# Fitting a minibinder to a pentapeptide repeat protein

A protein surface made of loops poses a mixed chemical problem. Its exposed peptide groups and charged side chains already interact well with water, so a binder must repay the cost of displacing that water while fitting the nonpolar groups between them. The target here, a bacterial pentapeptide repeat-containing protein, presented such a site, with aspartates and arginines lying among tyrosine, leucine and isoleucine side chains.

Target sequence: MTRFSLVLTALLFVAAQSFGFSPSDVDSLLKQVAKQKERIICNRCDLSAAKLTDIDLSYADLRGANLSRANLRNADLRETDLREASLRDANLSYAILRGAIFCNTVLPDGGVSNKDC

Starting binder sequence: MIKLDEKEKEELKKVIPRLEKLANSSDEELRKAVIPGLGGSYIYYDEEIGMVQPISNHEDAKKVIEEIKRQLAEQ

Here is the predicted structure of the unmutated complex.
Amino acid sequence: MTRFSLVLTALLFVAAQSFGFSPSDVDSLLKQVAKQKERIICNRCDLSAAKLTDIDLSYADLRGANLSRANLRNADLRETDLREASLRDANLSYAILRGAIFCNTVLPDGGVSNKDC
Amino acid sequence: MIKLDEKEKEELKKVIPRLEKLANSSDEELRKAVIPGLGGSYIYYDEEIGMVQPISNHEDAKKVIEEIKRQLAEQ
Repeated sequence: MTRFSLVLTALLFVAAQSFGFSPSDVDSLLKQVAKQKERIICNRCDLSAAKLTDIDLSYADLRGANLSRANLRNADLRETDLREASLRDANLSYAILRGAIFCNTVLPDGGVSNKDC
Repeated sequence: MIKLDEKEKEELKKVIPRLEKLANSSDEELRKAVIPGLGGSYIYYDEEIGMVQPISNHEDAKKVIEEIKRQLAEQ
């Protein structure tokens, strides 16, 4: 019973991960943006390689988020909390970053900003 | 698409003459103004509006001017 039950549980977990039953952090983020009701929160989210062109993330809490290789072209990042986030290899062309918070933040070139610590 | 209020639109319009100056600058002036970007490319960070602009050379500055005009027209 216990050994068979543990194996079945592990197989169901693997199958769920393989088929994408769980909402991605990208899906969750986009739903928050679409609602436009409250501050967007995506702490320590995996947004790597996400297509986030033209997205409004102003005032968002993205602390610790993985934005590596994300496409943030034209993104509104005004007043966004990017502490401990990674933007490594992200496309920030035409993004607006006025008031964004950088502390231990990995920049697109791989450097680290501590501008706002 | 980012919606800008009227103050922000006026600030964005002021980016154009700053970019025209960069587009007509010497190679040395341009090189001093840009910083390393993604994958060996360069960017210009416009501190007045806080915008990242993909500029490695004078032709890129002209392309960015066109893109900003397009964005203003969409407002």

All structures and binding outcomes described here came from computation, and none was measured. Each design was made from, and compared with, the best one so far, called the parent.

In the starting model, the binder's third strand formed backbone hydrogen bonds with target Tyr94, Ala95 and Leu97. Its N-terminal loop, first strand, and first and third helices supplied the surrounding contacts.

## L4V/L38R

Binder Leu4, in the N-terminal loop, grazed target Arg78 and Ile96, while Leu38, on the first strand, rested against target Asp89 and Ala90. Replacing them with valine and arginine was predicted to destabilize the complex severely, and the parent was kept.

No reliable binding arrangement emerged. Arginine might seem a natural partner for aspartate, but its long, hydrated side chain may have fitted poorly here. Its effect could not be separated from that of L4V.

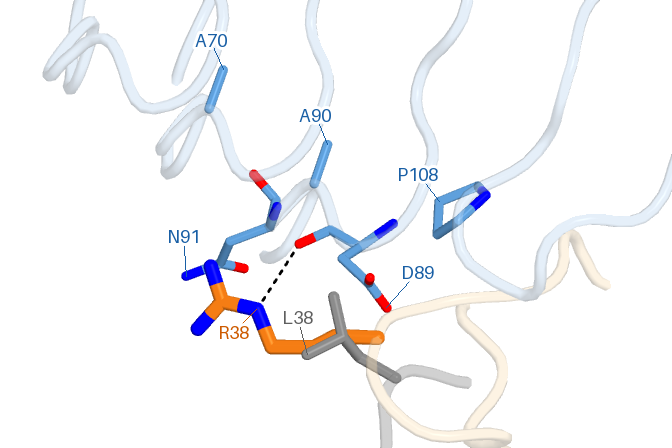
L38R near target Asp89, Ala90 and Asn91, with the old side chain in gray, the new one in orange and target residues in blue. Throughout, dashed lines are the polar contacts of just the one model drawn; only those that persist from model to model count as bonds in the text.

## G39E/Q53F

Neither binder Gly39, in a loop, nor Gln53, on the third strand, touched the target consistently. Glutamate and phenylalanine in their places were predicted to boost binding, and this design became the parent.

Phe53 lay against target Tyr94, and binder Leu38 gained contact with target Asn91. Glu39 found no steady partner, so burial of surface between the two aromatic rings was the likelier explanation, although neither substitution was made alone.

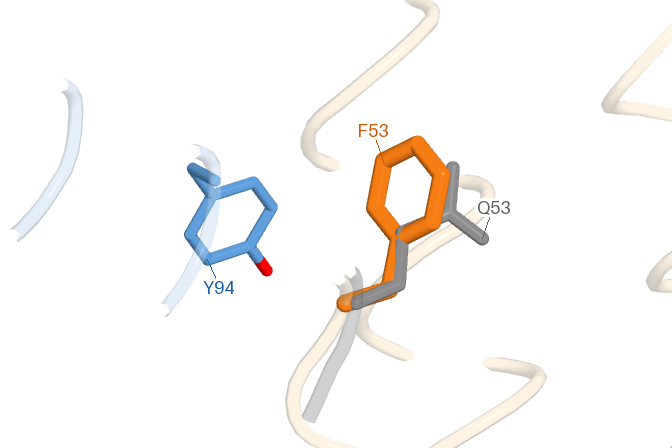
Q53F beside target Tyr94.

## E8R/M51A

On the binder's first helix, Glu8 formed salt bridges with target Arg78 and Arg98, and on its third strand, Met51 covered target Tyr94 and Ile96. Reversing the charge of the first and trimming the second to alanine was expected to hurt binding greatly. Both substitutions were dropped.

In a shifted pose, Arg8 hydrogen-bonded to the backbone of target Asn74 and Tyr94, while binder Asp5 paired with target Arg78. Ala51 reached only target Ile96. Lost salt bridges and reduced nonpolar cover probably both contributed.

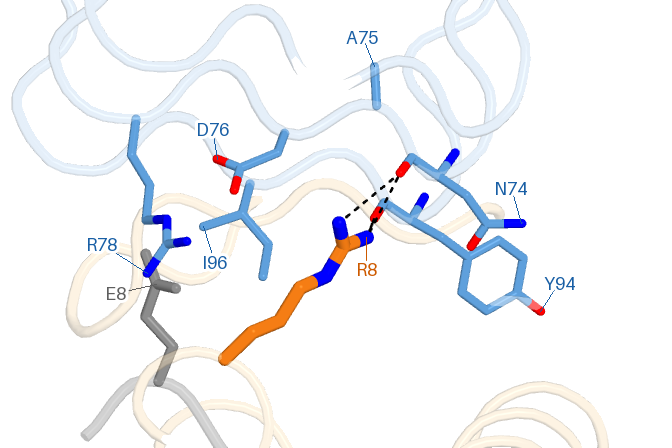
E8R near target Asn74, Arg78, Tyr94 and Ile96, with the old binder laid onto the new pose.

## I49Y/V52P

Binder Ile49, a loop residue brushing target Ile96 and Arg98, became tyrosine. Val52, which touched target Leu92 and shared backbone hydrogen bonds with target Tyr94 and Ala95, became proline. The pair was predicted to diminish binding sharply, leaving the parent in place.

The binder could not be positioned with confidence. Proline lacks an amide hydrogen and constrains the backbone, so it plausibly disrupted the third strand's pairing with the target. The tyrosine's share was unknown.

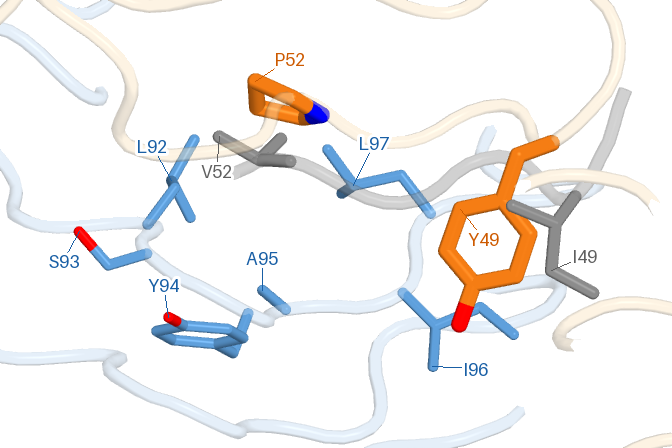
V52P and I49Y along target Leu92 to Leu97, with the variant laid onto the parent's pose.

## E8D/V52W

This design shortened binder Glu8, the partner of target Arg78 and Arg98, to aspartate, and enlarged Val52, next to target Leu92, to tryptophan. A large destabilization of the complex was predicted, and the design was set aside.

Without a dependable structure, two explanations remained open. Aspartate kept the charge but may have been too short to reach both arginines, and the bulky indole may have forced the paired backbones apart.

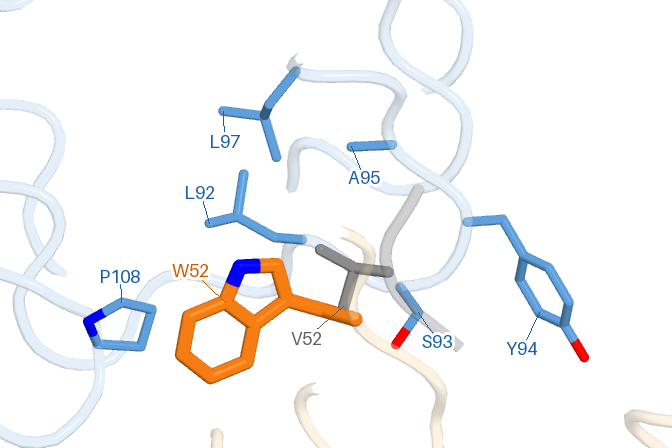
V52W among target Leu92, Ala95, Leu97 and Pro108.

## R18K/V52P

Lysine replaced binder Arg18, a first-helix residue with no lasting target contact, and proline again replaced Val52 opposite target Tyr94 and Ala95. These substitutions were expected to hurt binding badly and were not retained.

Again the binding geometry was uncertain. Because the accompanying substitution was conservative and outside the interface, this result pointed more directly to proline's interference with backbone hydrogen bonding.

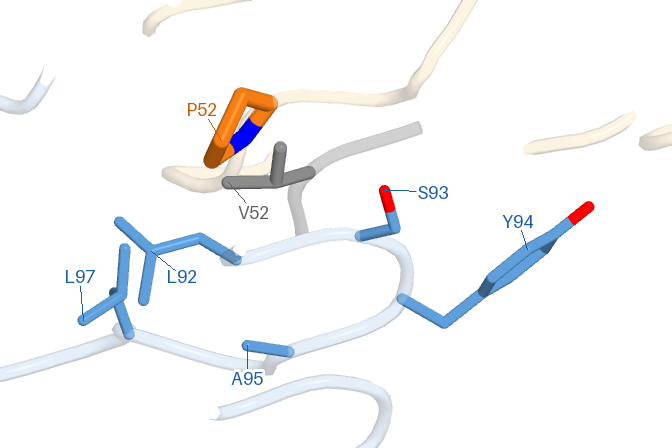
V52P near target Leu92, Tyr94 and Ala95, with the variant laid onto the parent's pose.

## L38P

Binder Leu38, which now contacted target Asp89, Ala90 and Asn91, was changed to proline. This single substitution was predicted to stabilize the complex greatly, and it joined G39E/Q53F in the new parent.

Pro38 still sat against target Asp89 and Ala90 but no longer against Asn91, so the contacts did not explain the gain. Its ring may have held the local backbone in a shape suited to binding. Unlike binder Val52, this position had no backbone hydrogen bond with the target to lose.

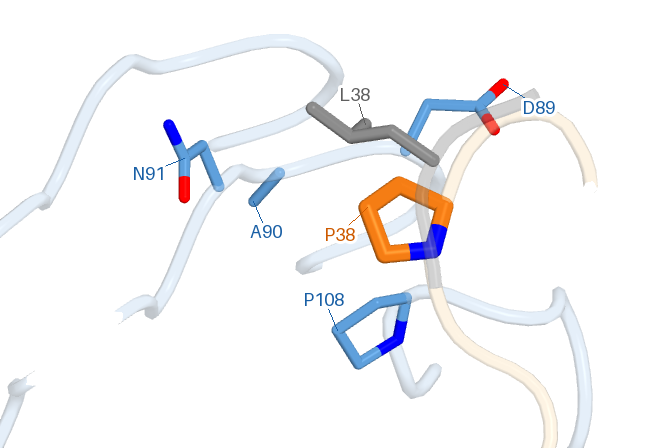
L38P beside target Asp89, Ala90, Asn91 and Pro108.

## E39D/I49K

In the binder's loops, Glu39 lightly touched target Asp89 and Ile49 leaned on target Ile96. With aspartate and lysine at these positions, binding was predicted to diminish steeply, so the parent stood.

The model settled on no trustworthy pose. Lysine may have spoiled a nonpolar contact, and aspartate may have placed its charge unfavorably near the target's carboxylate.

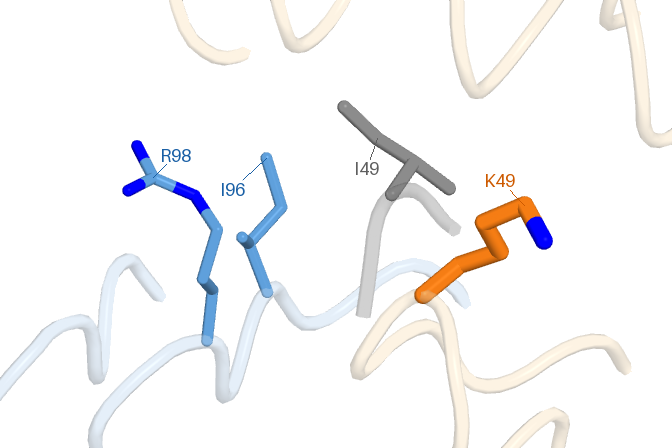
I49K near target Ile96 and Arg98.

## E8Y

Tyrosine was substituted for binder Glu8, which bridged target Arg78 and Arg98. The change was predicted to destabilize the complex strongly and was discarded.

Tyr8 settled against target Ile96, but both salt bridges disappeared, as did a backbone hydrogen bond linking binder Lys3 with target Arg78. Since this substitution was made alone, it suggested that aromatic packing could not replace a carboxylate beside the two positive charges.

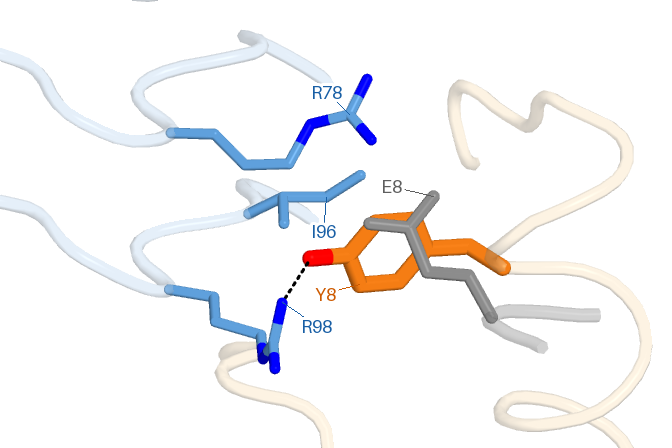
E8Y with target Arg78, Ile96 and Arg98.

## I2K/V52L

Binder Ile2, lying across target Asn74, Ala75, Asp76 and Ile96, became lysine, while Val52, against target Leu92, became leucine. The combination was expected to hurt binding, and the parent remained.

Lys2 hydrogen-bonded to the backbone of target Tyr94 but gave up packing against Asn74 and Ala75. Leu52 preserved the backbone pairing and also reached target Leu97. The new contacts may have been outweighed by partial burial of the lysine's charge or by crowding from the larger leucine.

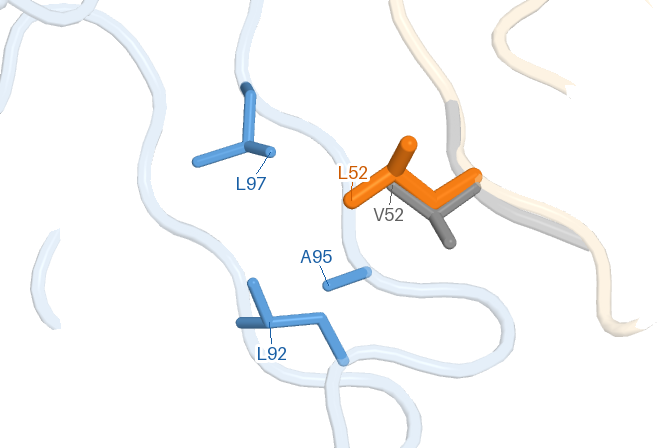
V52L among target Leu92, Ala95 and Leu97.

## G50E

Binder Gly50 shared a backbone hydrogen bond with target Leu97. Glutamate at this third-strand position was predicted to leave binding essentially unchanged and was not carried forward.

Glu50 kept that bond and added a salt bridge with target Arg98, while binder Ile49 lost contact with target Ile96. The arginine already had acidic partners in the parent, so another may have barely repaid the cost of shedding water.

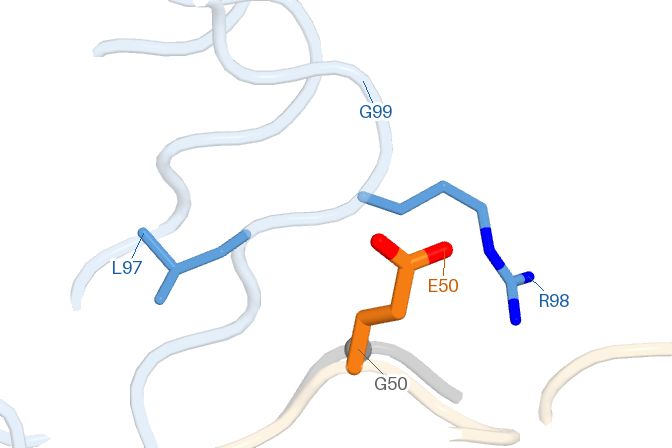
G50E beside target Leu97, Arg98 and Gly99.

## E39D/F53V

Aspartate replaced binder Glu39, at the edge of target Asp89, and valine replaced Phe53, against target Tyr94. Together they were predicted to diminish binding greatly, and neither was kept.

Asp39 lay close to the like charge of target Asp89. Val53 still touched target Tyr94, but without a broad aromatic face. Repulsion, poorer packing or both could have accounted for the loss.

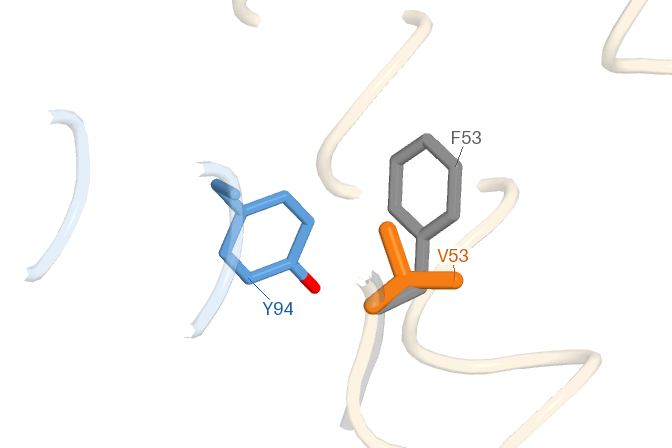
F53V beside target Tyr94.

## E8R/R18K

Binder Glu8, paired with target Arg78 and Arg98, was again changed to arginine, this time with lysine at the noncontacting Arg18. The design was predicted to destabilize the complex and did not replace the parent.

The binder shifted, and Arg8 hydrogen-bonded to the backbone of target Tyr94. Binder Asp5 paired with target Arg78 but approached target Asp76, binder Lys7 neared target Arg98, and binder Ile2 lost most of its packing. Charge reversal probably traded a complementary arrangement for one with like charges close together.

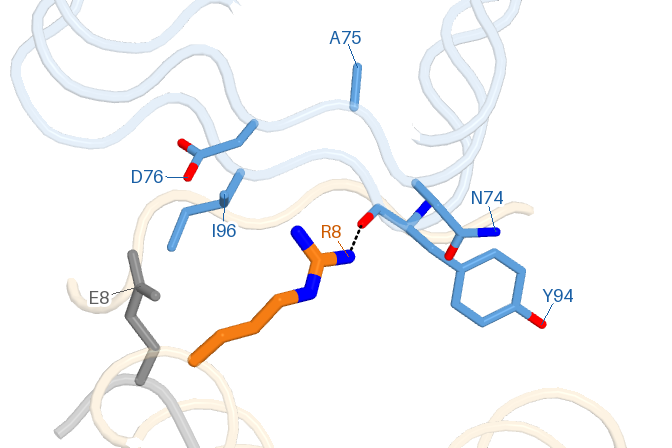
E8R near target Asn74, Asp76, Tyr94 and Ile96, with the old binder laid onto the new pose.

## M51I/V52A

Binder Met51, over target Tyr94 and Ile96, became isoleucine, and its neighbor Val52, against target Leu92, became alanine. The pair was expected to hurt binding severely, so the parent was retained.

Both positions kept their partners and the backbone pairing survived. Elsewhere, binder Met1 and Tyr45 gained contacts, but binder Lys3, Glu11 and Ile49 lost interactions with target Arg78, Arg98 and Ile96, respectively. The shorter side chains may have filled the interface less well and disturbed its edges.

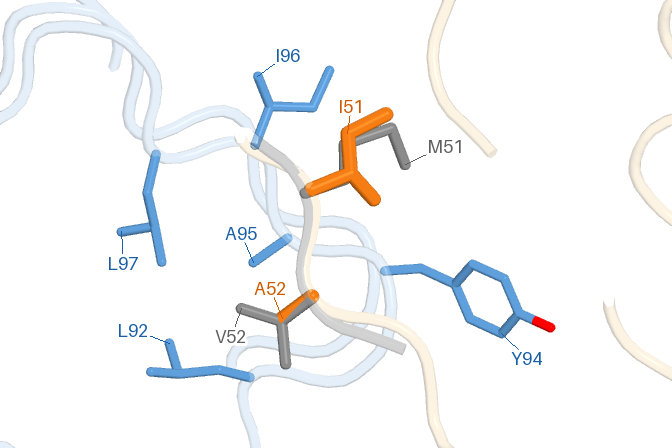
V52A and M51I with target Leu92, Tyr94 and Ile96.

## I43Y/Q71R

Binder Ile43, on the second strand, had no regular target partner, whereas Gln71, on the third helix, hydrogen-bonded to target Asn74. Tyrosine and arginine here were expected neither to help nor to hurt appreciably, and the parent stayed.

Tyr43 hydrogen-bonded to the backbone of target Ala90 and Leu92 and touched Pro108. Arg71 kept the bond to target Asn74 but approached the positive target Arg73, and the binder's N-terminal loop lost some contacts. The gains and losses may have canceled.

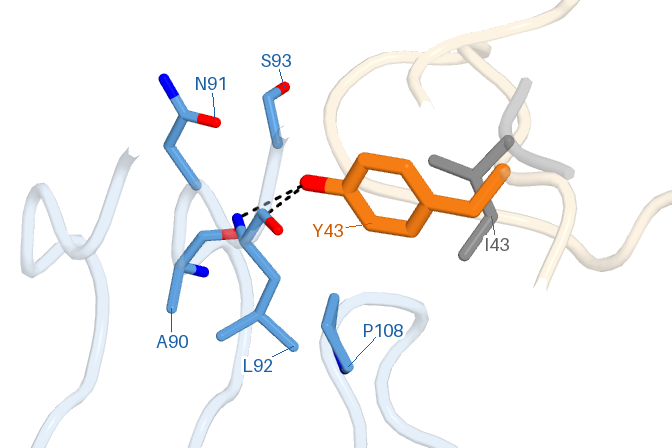
I43Y near target Ala90, Leu92 and Pro108.

## P54A/E67L

Binder Pro54, on the third strand, fitted against target Ser93 and Tyr94, and Glu67, on the third helix, met the same tyrosine. Substituting alanine and leucine was predicted to destabilize the complex severely, and the design was dropped.

No convincing placement of the binder was found. Alanine may have loosened a backbone that proline had held in shape, although losing the helix's glutamate could also have mattered.

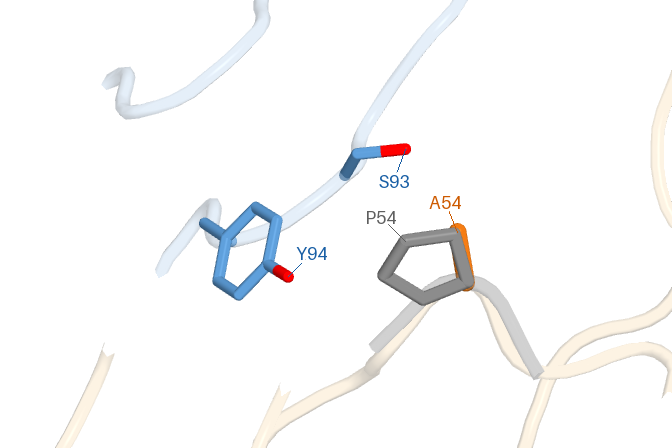
P54A beside target Ser93 and Tyr94, with the variant laid onto the parent's pose.

## F53I

Isoleucine alone replaced binder Phe53, which lay against target Tyr94. It was predicted to diminish binding sharply, and phenylalanine was kept.

The resulting pose was too uncertain to interpret. Taken with the designs containing glutamine or valine here, the outcome suggested that this position favored a flat aromatic ring, and that nonpolar character alone was insufficient.

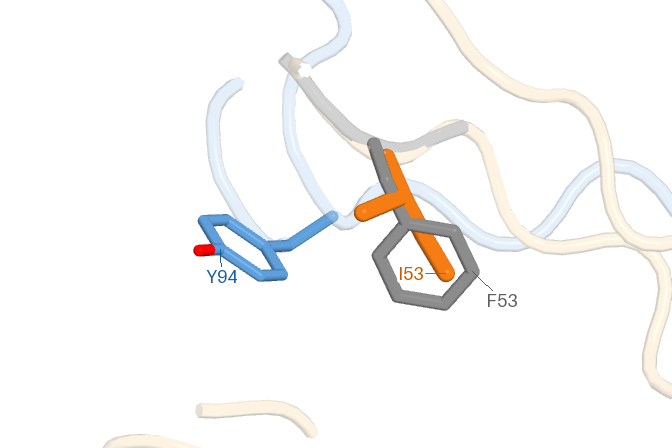
F53I beside target Tyr94.

## L4F/E11I

Binder Leu4, only skimming target Arg78 and Ile96, became phenylalanine. Glu11, a first-helix residue salt-bridged to target Arg98, became isoleucine. The pair was expected to help binding, and both substitutions were adopted.

Phe4 rested on target Ile96, while Ile11 made no sustained target contact. Better nonpolar packing may have outweighed the lost salt bridge, especially as binder Glu8 still engaged that arginine. The separate contributions were not resolved.

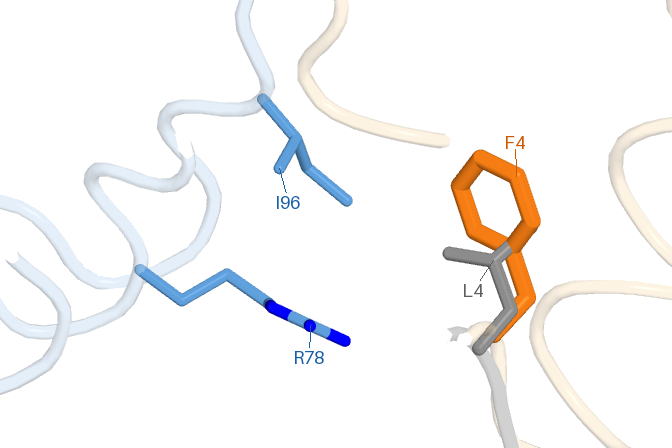
L4F near target Arg78 and Ile96.

## L4F/E11I/L38P/G39E/Q53F

The last design was the best overall. It had a confidently modelled interface and was predicted to bind far better than the starting binder.

Final binder sequence: MIKFDEKEKEILKKVIPRLEKLANSSDEELRKAVIPGPEGSYIYYDEEIGMVFPISNHEDAKKVIEEIKRQLAEQ

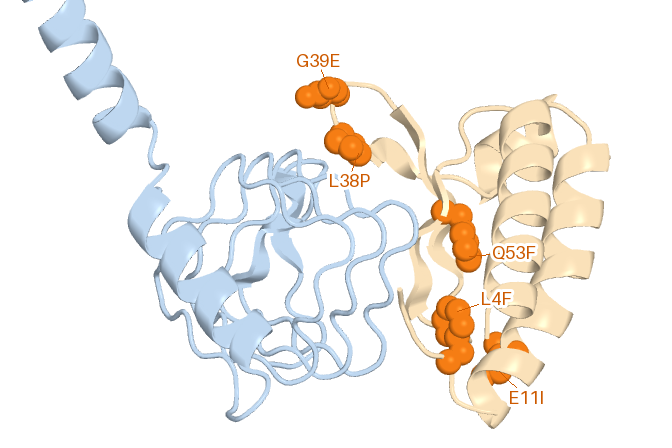
The whole final complex, with the target in pale blue, the binder in pale orange and side chains that differ from the start as orange spheres.

The predictions favored a binder strand paired with the target's backbone, with binder Gly50 bonded to target Leu97 and binder Val52 to target Tyr94 and Ala95. Valine appeared best sized for position 52. Designs carrying proline, tryptophan, leucine or alanine there all fared worse, though each included a second substitution. Around target Tyr94, the preferred arrangement combined an aromatic ring at binder position 53 with packing from binder Met51, Pro54, Val64 and Glu67.

On the flanks, the predictions favored glutamate at binder position 8 to reach target Arg78 and Arg98, and proline at position 38 against target Asp89 and Ala90. With less certainty, they favored nonpolar side chains at binder positions 2, 4 and 49 near target Ile96.

They weighed against removing or reversing the charge at binder position 8, placing a branched aliphatic residue at 53 and, more tentatively, placing arginine at 38 or aspartate at 39. Extra salt bridges and hydrogen bonds at the rim brought no clear predicted gain, so the priorities were backbone pairing, close packing around the target's tyrosine and a carboxylate that reached both of its arginine partners.